# Swaps in a minibinder against a deazaflavin-dependent oxidoreductase

The target is a bacterial nitroreductase family deazaflavin-dependent oxidoreductase.

Target sequence: MSHTPKPRAGADDALAKIVTKDWFRTVAPKVIPPMHKAMNKLTRGRFVPGAGLVLYTTGAKSGKRRETPLEAVPSSNGSWVVVGSNFARESHPAWTGNLIAHPECEILVRGRTTPATATLLEGEAREEGWQEALAHFGGWQAYTGITDRHFRIFRLTPHYG

Starting binder: SEEEERLEEAEEEQYDVVIFRYKELIQHLYEAFGGDPEDDDYTLDELLEDIKQMFELAAAFIEAIIELFKIWIKLAAVR

All structures and binding outcomes here are computed, not measured.

## D16E, E31D, P37F, L44D

With these swaps, binding should stay about the same. Binder E31 hydrogen-bonds to the backbone of target A94 and W95, bonds the shorter aspartate loses. Binder E16 only grazes the target, F37 keeps target K21 but drops I18, and D44 leaves target D13. The contacts don't explain why this costs so little. The starting binder remains the template.

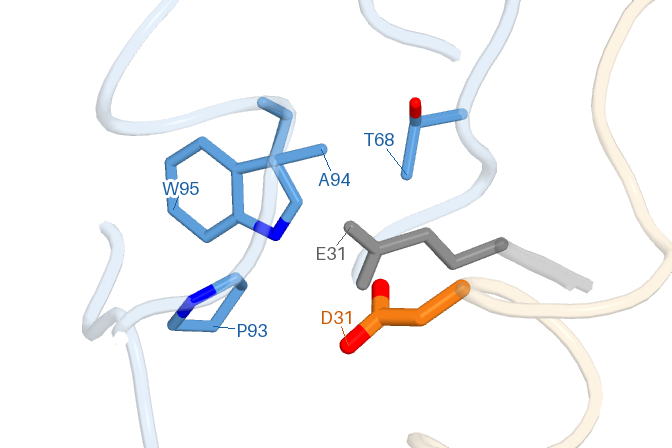
E31D near target T68, P93, A94 and W95, with the old side chain gray, the new one orange and target residues blue. Only one of the repeated predictions is pictured each time, with dashes for its possible hydrogen bonds; some don't hold up in repeat predictions, and the text doesn't count them.

## Y15M, K23R, E46D, W72R

This variant is expected to bind about as well as the template, which stays. Binder R23 preserves the salt bridge to target E71 and reaches F137, while M15 covers target T43 and R46 as tyrosine does. Binder R72 trades packing for a hydrogen bond to the target's L42 backbone, and position 46 stays off the interface.

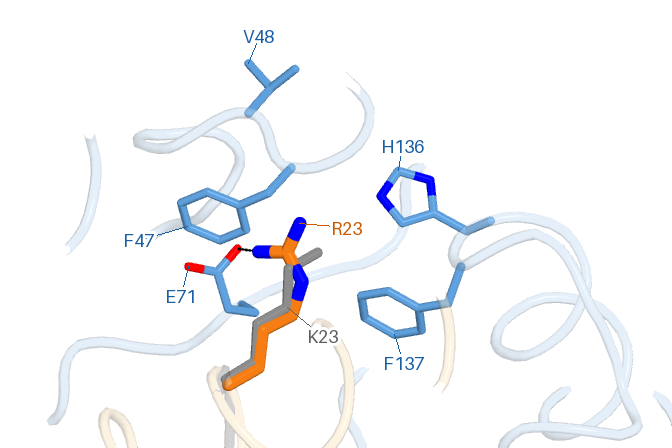
K23R beside target F47, E71 and F137.

## E31Y, G35D, D39Y

My prediction is that binding hardly changes, so none of these carries forward. Binder Y31 rests against target A94 without glutamate's hydrogen bonds, Y39 gives up the salt bridge to target R66, and D35 merely brushes target R25. Those lost polar contacts seem dispensable in this template.

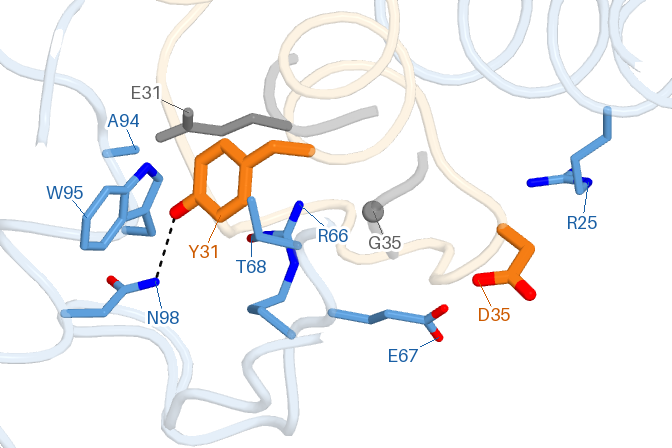
E31Y and G35D with target R25, R66, A94 and W95.

## E12D, V18M, L29F, D41E

The modelled variant associates about as readily as the template, which is kept. Binder F29 extends from target F24 to W23, A28 and I32, M18 adds target L42, and D12 still pairs with target R46. Binder E41, however, loses target K61 and S62, perhaps offsetting the extra hydrophobic packing.

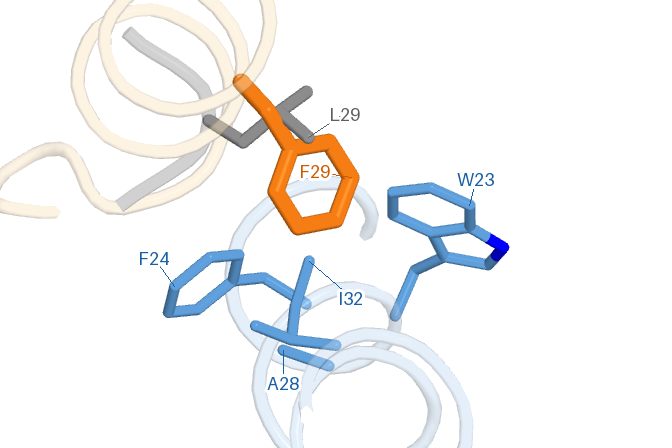
L29F among target W23, F24, A28 and I32.

## Q53F, W72R

Here predicted binding improves, and this variant becomes the template. Binder F53 sacrifices a hydrogen bond to target R89 but lies against both R89 and F87; an aromatic ring suits their flat faces. Binder R72 again bonds to the target's L42 backbone, close to the like-charged R44. Since W72R also appears in a neutral variant, I suspect F53 matters more, though neither is tested alone.

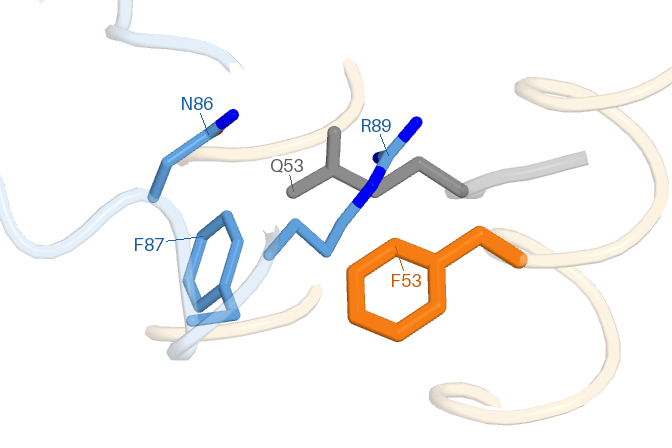
Q53F beside target N86, F87 and R89.

## Y22H, D39S, Y42W

Computationally, this binder compares very unfavorably with the template and is dropped. Binder Y22 sits among target M35, H36, M39 and F47, hydrogen-bonding to H36; the smaller histidine loses H36 altogether. Binder S39 gives up bonds to target S62 and R66, and position 42 moves from target T20 to K17. Replacing D39 is tolerated in the starting binder, so Y22H is the likelier cause.

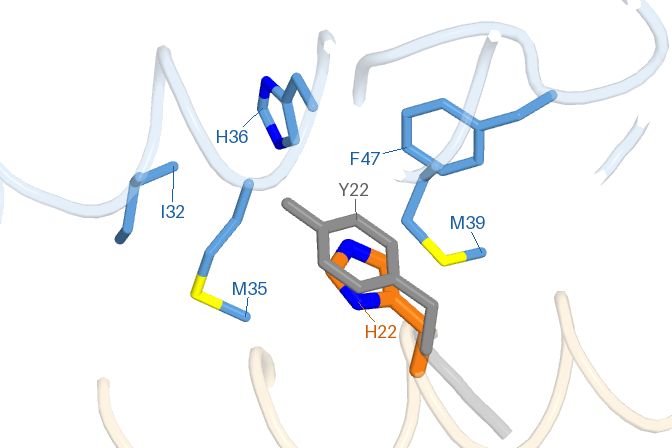
Y22H among target M35, H36, M39 and F47.

## E31F, F53Y, R72H

When these swaps are applied, binding should weaken, so the template stands. The ring of binder F31 cannot replace glutamate's hydrogen bonds to target A94 and W95, and H72 loses the bond to target L42. Binder Y53 gains hydrogen bonds to the backbone of target N86, F87 and A88, apparently too little compensation.

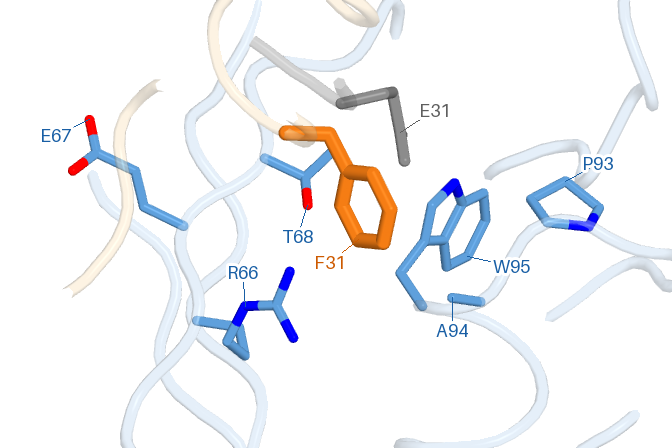
E31F near target R66, T68, A94 and W95.

## Y15M, H28F, L47Q

This variant is predicted to bind better, and all three swaps carry forward. The local changes are subtle: binder M15 keeps target T43 and R46, F28 offers target F87 a more hydrophobic ring, and Q47 settles against target T20. Elsewhere, binder K23 exchanges its salt bridge with target E71 for contact with F137 and a hydrogen bond to the V48 backbone. The benefit may be partly indirect.

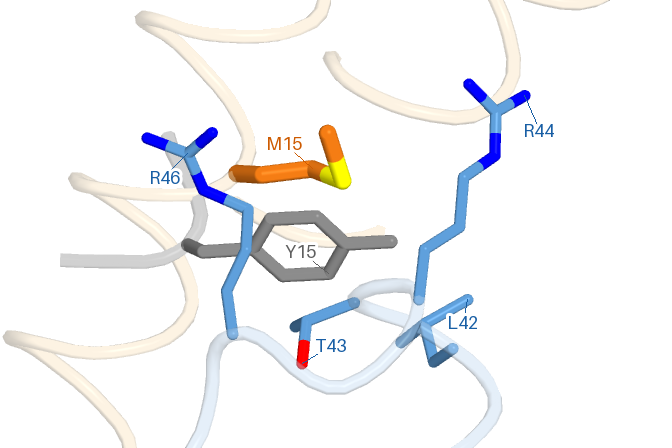
Y15M beside target T43, R44 and R46.

## E24Q, A32Y, D36P, E46L

I expect these swaps to weaken binding greatly, and they are discarded. The binder shifts, and Q24 loses glutamate's hydrogen bond to target Y143. Binder Y32, P36 and L46 find target R89, R66 and V19 respectively, yet binder I26 comes off target H36. Neutralizing the acid or stiffening the loop with proline could each disturb the fit.

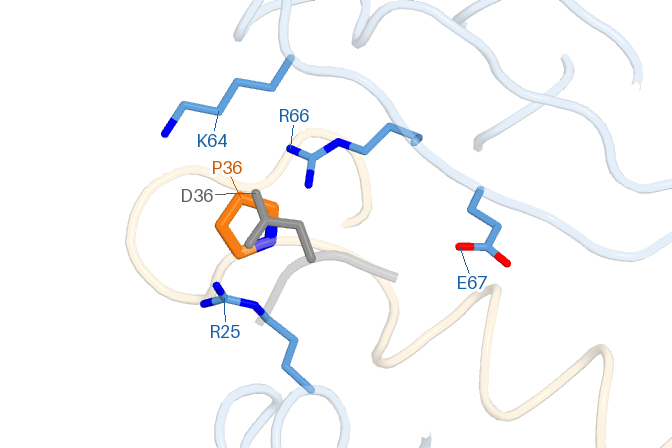
D36P near target R25, K64, R66 and E67.

## E12N, E24Y, F28I

In the model, this variant associates less readily than the template, which stays. Again the binder shifts and loses its hydrogen bond to target Y143, with Y24 turning to target S85 and F87. Binder I28 gives up the ring contact with target F87, while N12 bonds to target R46. Two setbacks involving binder E24 suggest it helps seat the helix.

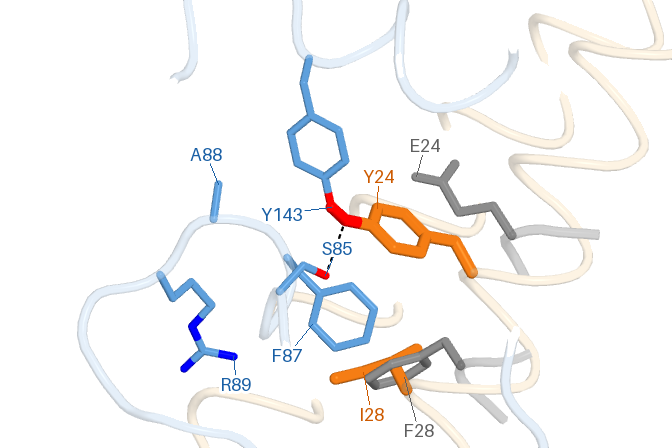
E24Y and F28I with target S85, F87, R89 and Y143.

## E5K, Q27A, Q47L, F53Q

Predicted binding deteriorates sharply, and nothing is kept. Reverting binder position 53 to glutamine removes its contacts with target F87 and R89, and the short A27 no longer reaches target E71. Binder L47 touches target A16 and T20, and K5 has no steady partner. I read the losses at 53 and 27 as the probable cause.

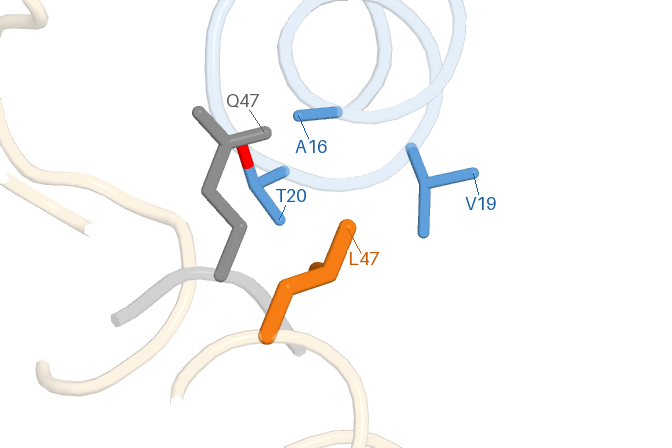
Q47L beside target A16, V19 and T20.

## D16A, L44E

The computed binding is less favorable than the template's, so this pair is set aside. Binder A16 cannot form aspartate's salt bridge to target R46, although binder E12 takes that partner over. Binder E44 loses leucine's slight contact with target A16 and finds no replacement. These modest changes don't reveal which swap is responsible.

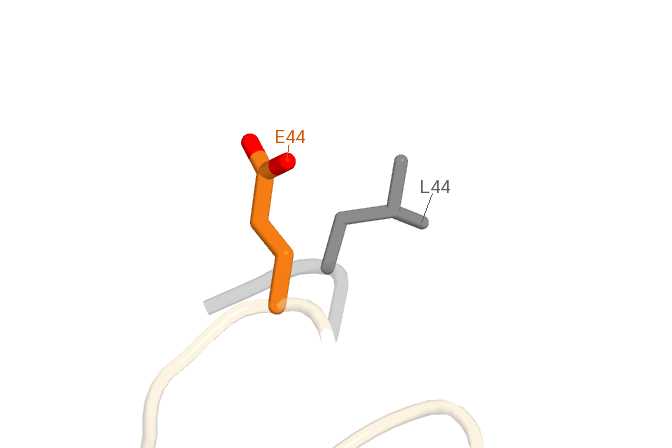
L44E, with the old binder laid onto the new pose and no target residue close enough to draw.

## Q27M, D41E, L44E, L48K

With these swaps, binding should strengthen, and the variant becomes the template. Binder M27 keeps target E71 and F87 and reaches F137 and W140, aromatic surroundings that suit a flexible, nonpolar chain. Binder E41 adds a hydrogen bond to target S62 while retaining R66. Binder K48 makes a new salt bridge with target D13, possibly offsetting the repulsion between that aspartate and binder E44.

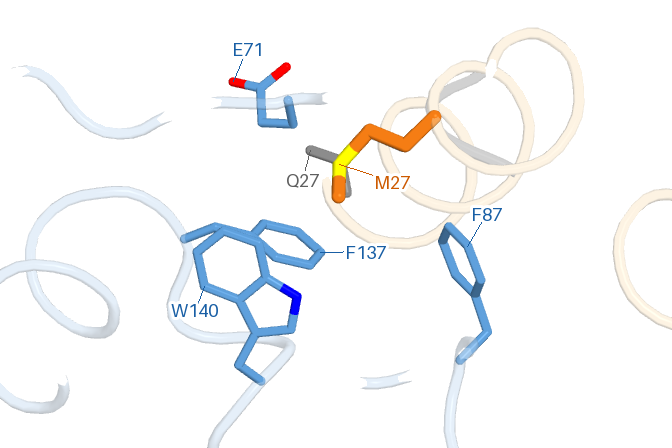
Q27M among target E71, F87, F137 and W140.

## P37S, F69L

This pair is expected to leave the binder about as able to bind, and is not adopted. Binder S37 replaces proline's packing against target K21, D22 and R25 with a hydrogen bond to D22. Binder L69 loses target L42, a contact that seems peripheral.

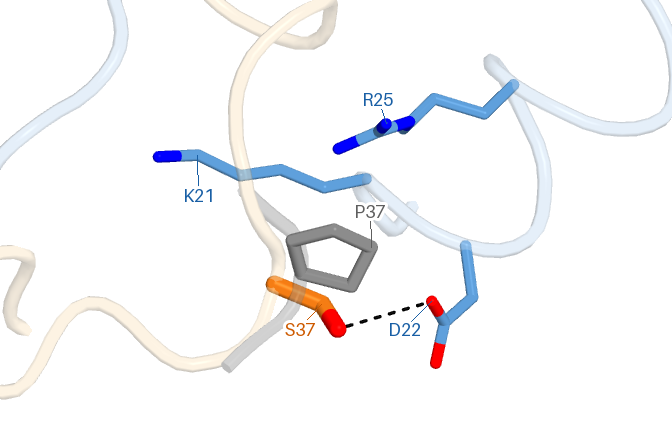
P37S near target K21, D22 and R25.

## F28H, Y30Q, E41D

My prediction is essentially unchanged binding, so the template holds. Binder H28 still meets target F87, D41 keeps its bonds to target S62 and R66, and Q30 only skims target F24. Both reversions preserve their main contacts, which suggests that neither F28 nor E41 is essential to the earlier gains.

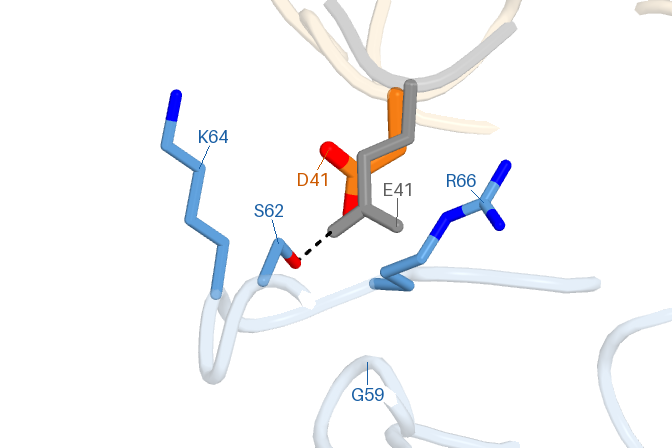
E41D beside target S62, K64 and R66.

## I19V, Y30R

The modelled variant associates about as readily as the template, which is retained. Binder V19, one carbon smaller, still covers target T43, R46 and F47. Binder R30 lies against target F24 as tyrosine does, perhaps through its aliphatic stem.

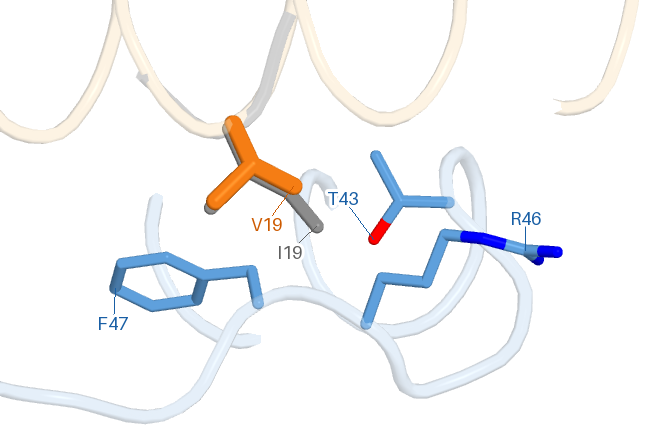
I19V against target T43, R46 and F47.

## The resulting binder

The best design carries Y15M, Q27M, H28F, D41E, L44E, L47Q, L48K, Q53F and W72R. It is predicted to bind far better than the starting binder, with a confidently modelled interface.

Final sequence: SEEEERLEEAEEEQMDVVIFRYKELIMFLYEAFGGDPEDDEYTEDEQKEDIKFMFELAAAFIEAIIELFKIRIKLAAVR

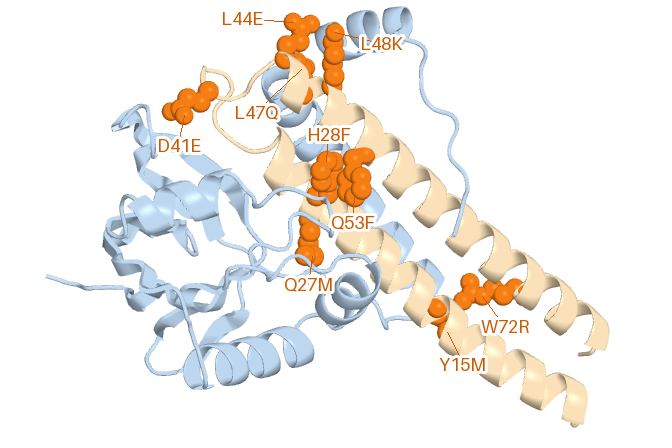
The whole final complex, with the target pale blue, the binder pale orange and side chains that differ from the start as orange spheres.

## What this target wants

Every swap comes with others, so preferences at single positions are inferences. On the binder's first helix, the predictions favor tyrosine at 22, bonded to target H36 among hydrophobic neighbors, glutamate at 24 for target Y143, and methionine at 27 against target F87, F137 and W140. On the second helix they favor phenylalanine at 53 against target F87 and R89, and lysine at 48 opposite target D13. Acidic binder residues at 12 or 16 complement target R46, and those at 39 and 41 complement target R66.

Binder positions 15, 19, 30, 37 and 69 appear tolerant of the alternatives tried. The predictions argue against shrinking Y22, replacing E24, or trimming 27 and 53 together. New contacts elsewhere do not rescue the variants that make those changes.